The target is archaeal elongation factor 1-beta, a nucleotide exchange factor in protein synthesis.

Target sequence, possibly a single domain: MGTALLKIKVMPESPETNLEELQEKAKEILEKNSAKGIKFDIEPIAFGLKSLIIGFGVDESQELEPIENALKSMENISSSEVIDMRRAIE

The starting design is a helical minibinder of 73 residues: SNPLEHLTPSEARRAIIRILRELGRPITRILEEARRRRRRMSPESLRNIIKRILLLIRIAIKLIIRAIRAALQ

Co-folded model of the target and the binder:
Amino acid sequence: MGTALLKIKVMPESPETNLEELQEKAKEILEKNSAKGIKFDIEPIAFGLKSLIIGFGVDESQELEPIENALKSMENISSSEVIDMRRAIE
Amino acid sequence: SNPLEHLTPSEARRAIIRILRELGRPITRILEEARRRRRRMSPESLRNIIKRILLLIRIAIKLIIRAIRAALQ
């Protein structure tokens, strides 16, 4: 049984969206779901709009849908999409 | 040091042209990336691509309206 490594791209609703608050909420969601190695990166897009890239690991036995749904349900975002998923071998 | 924003008609035109140019580049990038990943396109991925483009368009429209209002004050 191994670790799944994910990257999720979150698009904020506007250029004015507080990315630090979004990161704090995402971190809370991920920690409640036993995620580890949580990392954040910011990607400039246009018009001051920036995307938030969230990297983390979870046990492969864990269902990912609750995490994906919770991140999709955060306030002040336009979209959330898994952009990378890998398996670590133990 | 925060006066009301005012633009001449010529300044508004230039701002609108700049906004439209800035809109086109990321849209082209999004479409090129999607085209390269054809076999991995799911209905959810297509929906997310459309959402990203519509978000950029919505922001551009808001900025254009602001420029028009600033020229008409």
């Amino acid at each position: 049984m191994g670790t799944a490594l994910l990257k999720i791209k979150v698009m904020p609703e506007s250029p004015e969206t507080n990315l630090e608050e979004l990161q704090e909420k995402a971190k809370e969601i991920l920690e409640k779901n036993s995620a580890k190695g949580i990392k954040f990166d910011i990607e400039p897009i246009a018009f001051g709009l920036k995307s938030l890239i969230i990297g983390f690991g979870v046990d492969e036995s864990q269902e990912l849908e609750p995490i994906e749904n919770a991140l999709k349900s955060m306030e002040n975002i336009s979209s959330s999409e898994v952009i990378d998923m890998r398996r670590a071998i133990e | 040091s925060n006066p009301l924003e005012h633009l001449t008609p010529s300044e508004a035109r230039r701002a609108i042209i700049r906004i439209l140019r800035e809109l086109g580049r990321p849209i082209t990038r999004i479409l090129e990336e999607a085209r390269r990943r054809r076999r991995r396109m799911s209905p959810e991925s297509l929906r997310n691509i459309i959402k990203r483009i519509l978000l950029l368009i919505r922001i551009a429209i808001k900025l254009i309206i602001r420029a028009i209002r600033a020229a008409l004050q």

The site spans several target strands and nearby loops. At one end, target F47 meets both binder helices, beside the nonpolar target residues A46, L49 and P15. Elsewhere, binder helix 2 meets target M11 and the charged target residues K9, K72 and E81.

All structures and outcomes here come from computation, not from measurement. Each candidate is compared with the parent, the best design so far, and only improvements are carried forward.

The first candidate carries L55R in helix 2, where the leucine rests against target L49. Predicted affinity is essentially unchanged. The binder adopts a different pose, with the arginine contacting target E13 and S78 and hydrogen bonding to the backbone of target I77. These polar contacts may compensate for the lost packing.

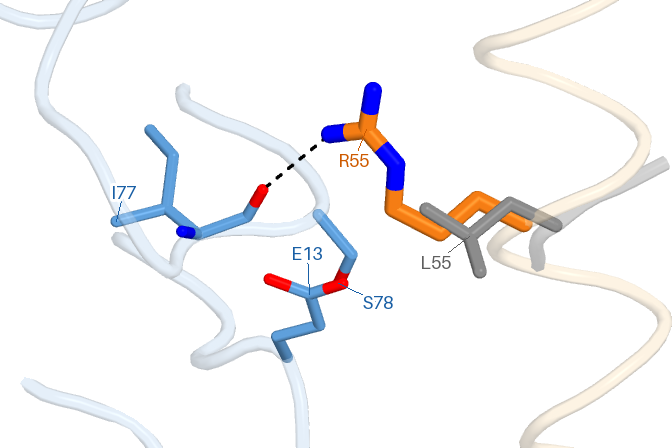
L55R near target E13, I77 and S78, with the parent laid onto the new pose, the old side chain gray, the new one orange and target residues blue. The close-ups each come from a single predicted structure, whose polar contacts are dashed; the text goes by what most predictions agree on, which may be fewer bonds.

In helix 1, L23I replaces a leucine that contacts target F47. The mutation is computed to be neutral. Isoleucine keeps that contact, while binder R29 and E33 gain salt bridges to target E43 and K9, respectively. Possibly offsetting these gains, binder E33 approaches the like-charged target E43, and binder E22 loses its hydrogen bond to the target F47 backbone.

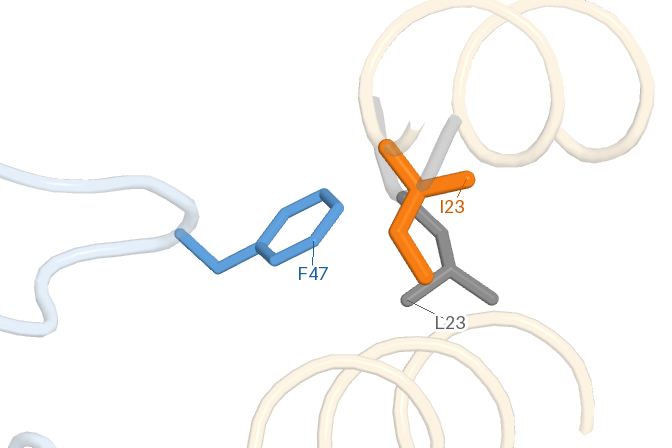
L23I beside target F47.

P26K exchanges a helix 1 proline lying against target A46 for lysine. This candidate matches the parent in silico. Lysine retains the contact and hydrogen bonds to the backbone of target I45, but binder E22 again loses its bond to target F47, suggesting an even trade.

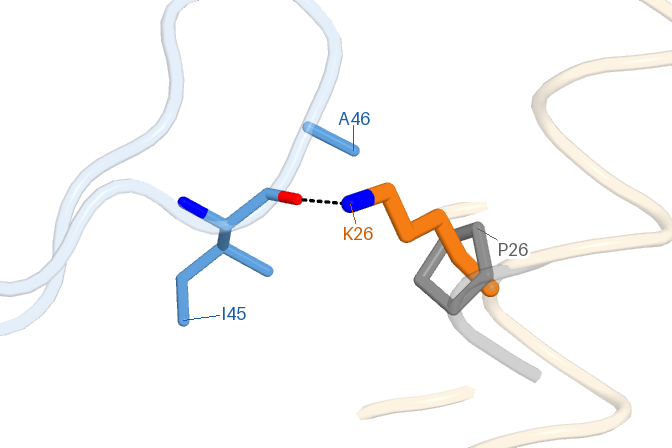
P26K with target I45 and A46.

A60P alters a helix 2 alanine that touches target F47. Predicted affinity decreases sharply, and the binder cannot be placed reliably. Proline lacks the amide hydrogen used in helical hydrogen bonding, so it probably distorts the helix where it meets the ring.

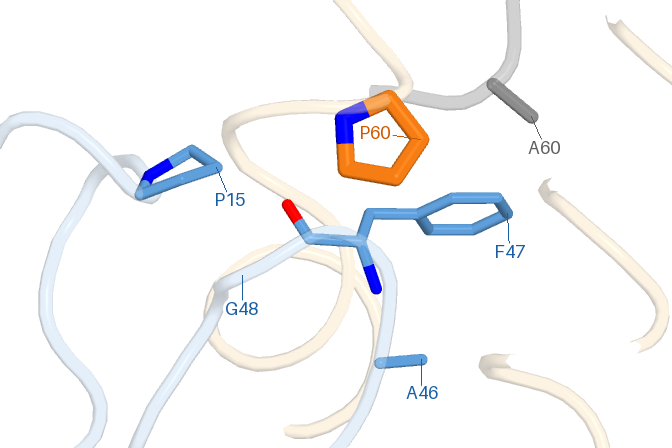
A60P laid onto the parent's pose, near target P15, A46, F47 and G48.

L55F puts an aromatic ring in place of the leucine against target L49. The mutation is predicted to impair binding severely. No dependable pose emerges. Since the long but flexible arginine is tolerated here, the ring's rigid bulk is a likelier problem than size alone.

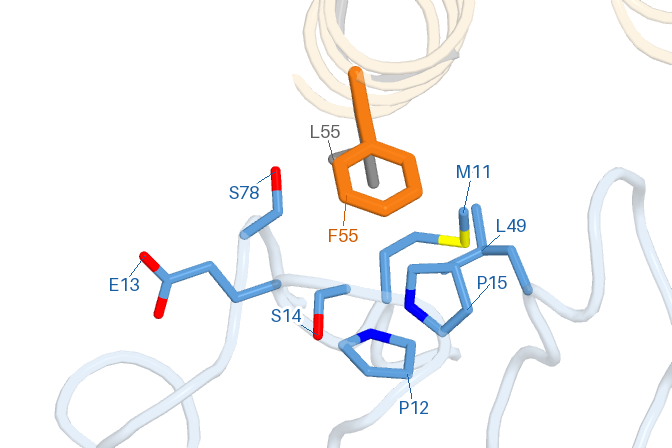
L55F laid onto the parent's pose, among target M11, P12, E13, S14, P15, L49 and S78.

L23G removes one of the leucine side chains touching target F47. Predicted binding stays about level. Glycine only grazes the ring, but binder E22, P26 and N48 gain contacts with target A46, I45 and S79, respectively. Together with L23I, this suggests that the interface can adjust around position 23.

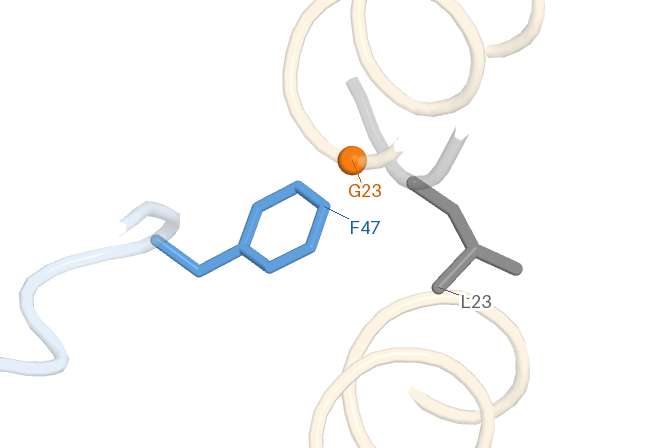
L23G beside target F47.

P26D substitutes aspartate for the proline next to target A46. The change is computed to be strongly unfavorable and leaves the binding geometry uncertain. Because lysine is tolerated, the negative charge may be responsible, perhaps through repulsion from target E43.

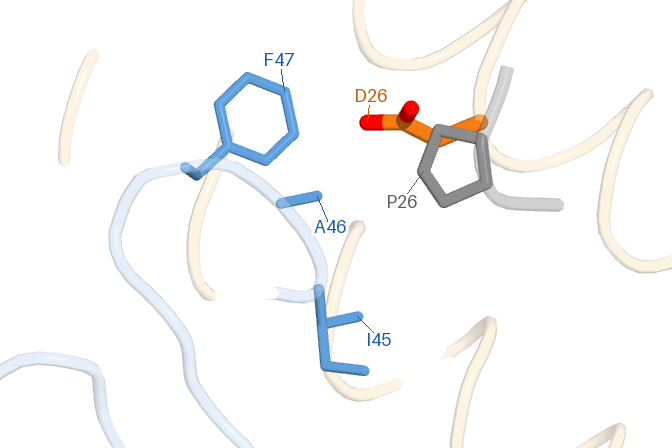
P26D with target I45, A46 and F47.

R38A shortens a helix 1 arginine that has no consistent contact with the target. The candidate outperforms the parent in silico and replaces it. Alanine makes no lasting contact either, so the contacts do not explain the gain.

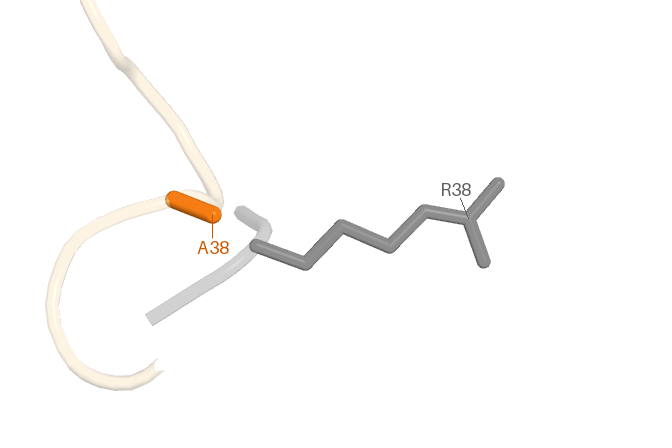
R38A, with no target residue close enough to draw.

I19F enlarges a helix 1 isoleucine that sits against target F47. Predicted affinity decreases steeply, with no convincing placement of the binder. A second ring may crowd the space that target F47 occupies.

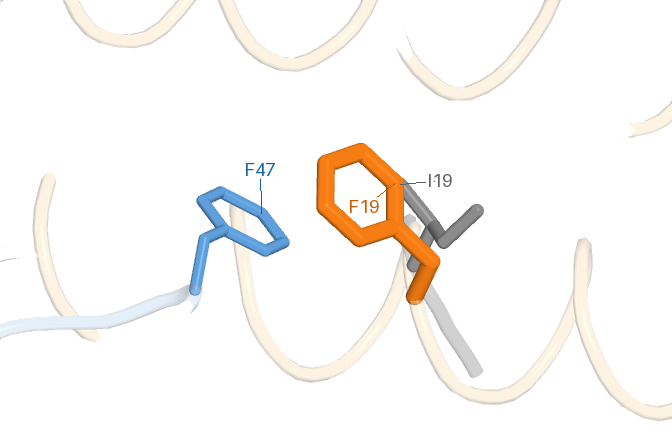
I19F laid onto the parent's pose, beside target F47.

L63N introduces a polar amide in helix 2, where leucine contacts target F47. The mutation is predicted to improve binding and is kept alongside R38A. Asparagine scarcely reaches the ring. Close packing from this position therefore seems dispensable, although the contacts offer no clear reason for the improvement.

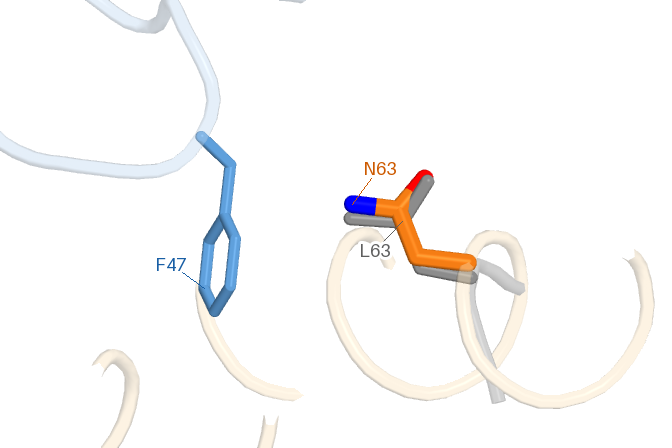
L63N beside target F47.

N48H changes a helix 2 asparagine that now lies against target S79 and E81. This candidate underperforms the parent in silico. Histidine keeps only the contact with target E81, perhaps because its ring fits this polar strand less well than a compact amide.

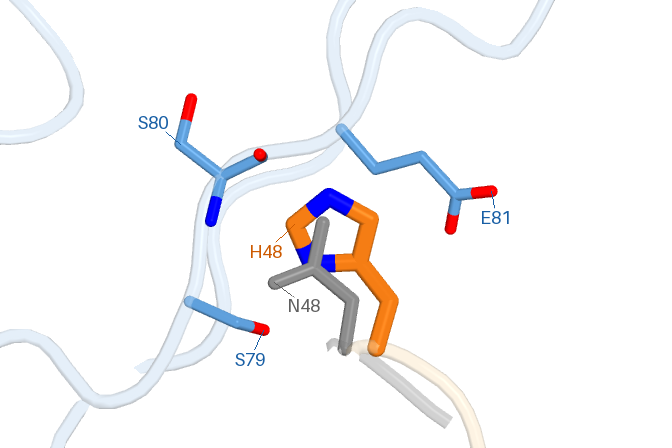
N48H with target S79, S80 and E81.

R52D reverses the charge of a helix 2 residue that touches target M11 and lies near the positive target K9. Predicted affinity increases, and this candidate becomes the parent. Aspartate still touches target M11 and hydrogen bonds to target S78 and S79. Binder N48 also gains a hydrogen bond to target E81, binder K51 bonds to the target S78 backbone, and binder E44 settles against target K72. Relief of repulsion and the added polar contacts probably both contribute.

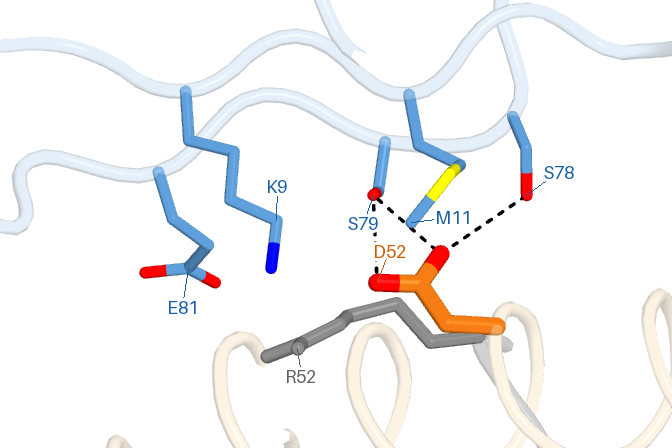
R52D among target K9, M11, S78, S79 and E81.

R21E reverses a charge in helix 1, at an arginine with no persistent target contact. The computed effect is neutral. Glutamate likewise stays off the target, which may explain the result despite some shifts in the contacts of binder N48 and D52.

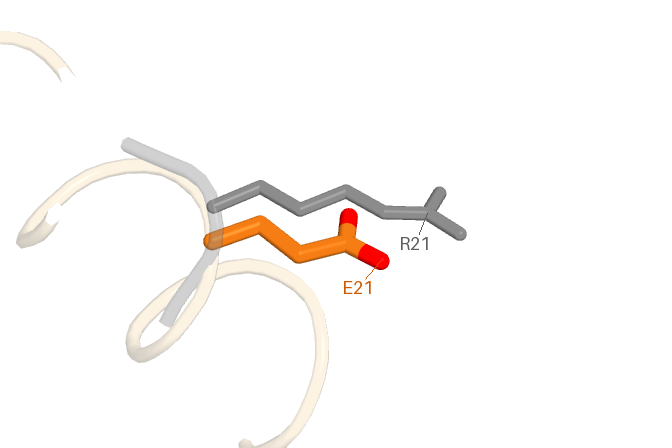
R21E, with no target residue within drawing range.

R39G acts on the binder's loop, where the parent's arginine forms a salt bridge with target E68 and touches target V82. Predicted affinity hardly moves. Both contacts vanish, as do others, including the salt bridge from binder E33 to target K9. These interactions may contribute little, or glycine's flexibility may offset their loss.

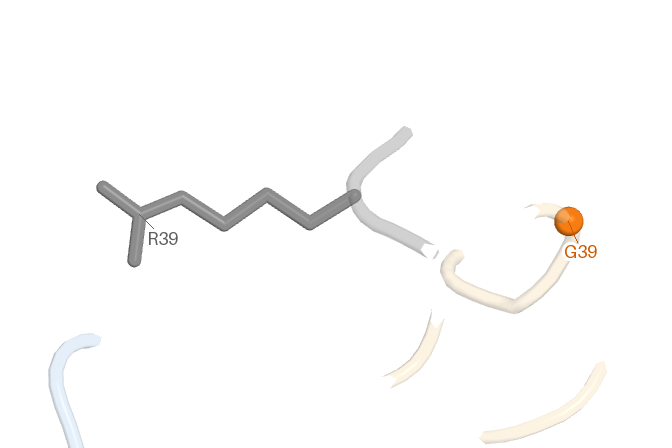
R39G, with the parent laid onto the new pose and no target residue near enough to show.

P26A places alanine at the proline adjoining target A46. The mutation is computed to be favorable and joins the parent. Alanine only brushes target I45 and A46, while binder N48 loses its contacts with target E81 and binder E44 its packing against target K72. The contacts thus do not account for the gain; a more regular helix 1 might.

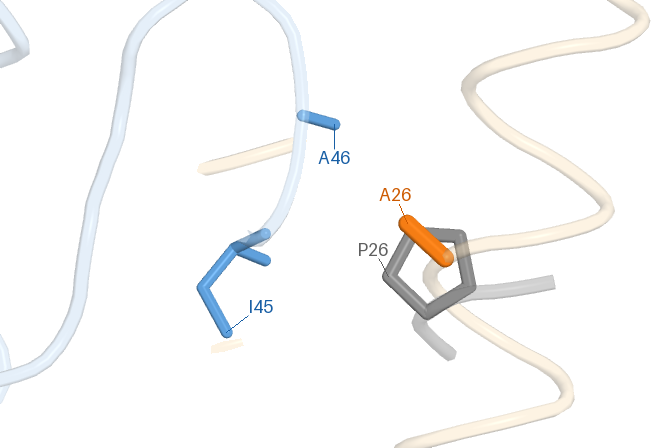
P26A with target I45 and A46.

A26R lengthens that alanine, which lightly touches target I45 and A46. The change is predicted to impair binding, so alanine stays. Arginine lies against target I45 and hydrogen bonds to its backbone, and binder D52 gains a salt bridge with target K9. However, binder E22 loses its bond to the target F47 backbone, and binder R37 leaves target I83. Lysine costs the same hydrogen bond, suggesting that long positive side chains here disturb neighboring contacts.

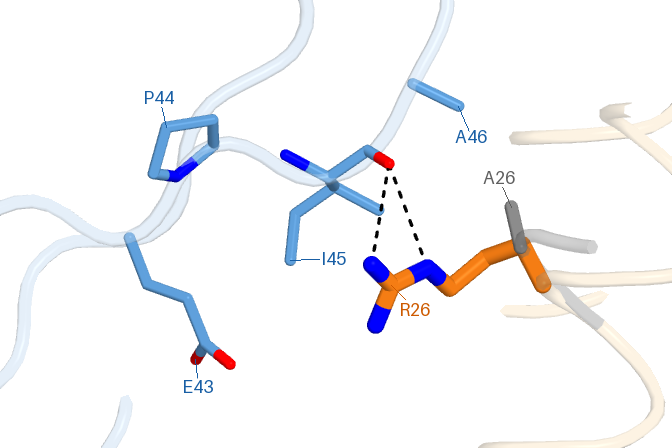
A26R with target E43, P44, I45 and A46.

The best design combines P26A, R38A, R52D and L63N. It far outperforms the starting design in silico, and its interface is predicted with confidence.

Final sequence: SNPLEHLTPSEARRAIIRILRELGRAITRILEEARRRARRMSPESLRNIIKDILLLIRIAIKNIIRAIRAALQ

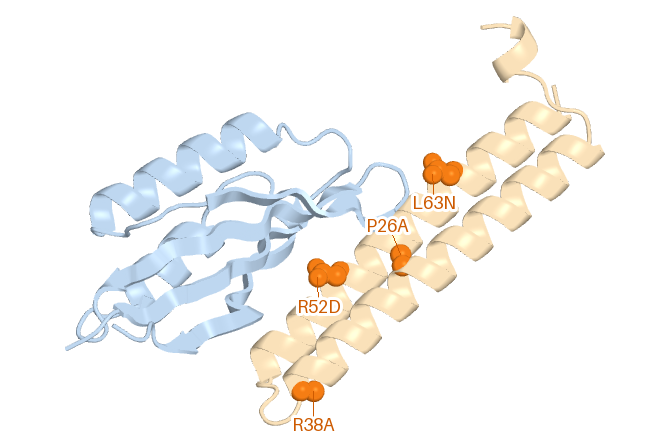
The final complex, with the target pale blue, the binder pale orange and side chains that differ from the start as orange spheres.

The predictions favor a largely aliphatic cradle for target F47, formed by binder I19, L23, I59 and A60, with binder E22 hydrogen bonding to the target backbone there. Binder L55, L56 and I59 extend the packing over target L49, I45 and P15. Not every neighbor of the ring needs hydrophobic bulk: binder position 23 tolerates glycine, and position 63 prefers asparagine to leucine.

Along the polar part of the site, the predictions favor compact polar side chains, with binder N48 and D52 against target S79. Binder E44 pairs with target K72, while binder S45 and K51 hydrogen bond to target E81 and the target S78 backbone, respectively. At binder position 26, small, helix-forming alanine fares best among the residues tried. The predictions argue against phenylalanine at binder positions 19 and 55, proline at 60, aspartate or arginine at 26, histidine at 48, and arginine at 52, where it faces target K9.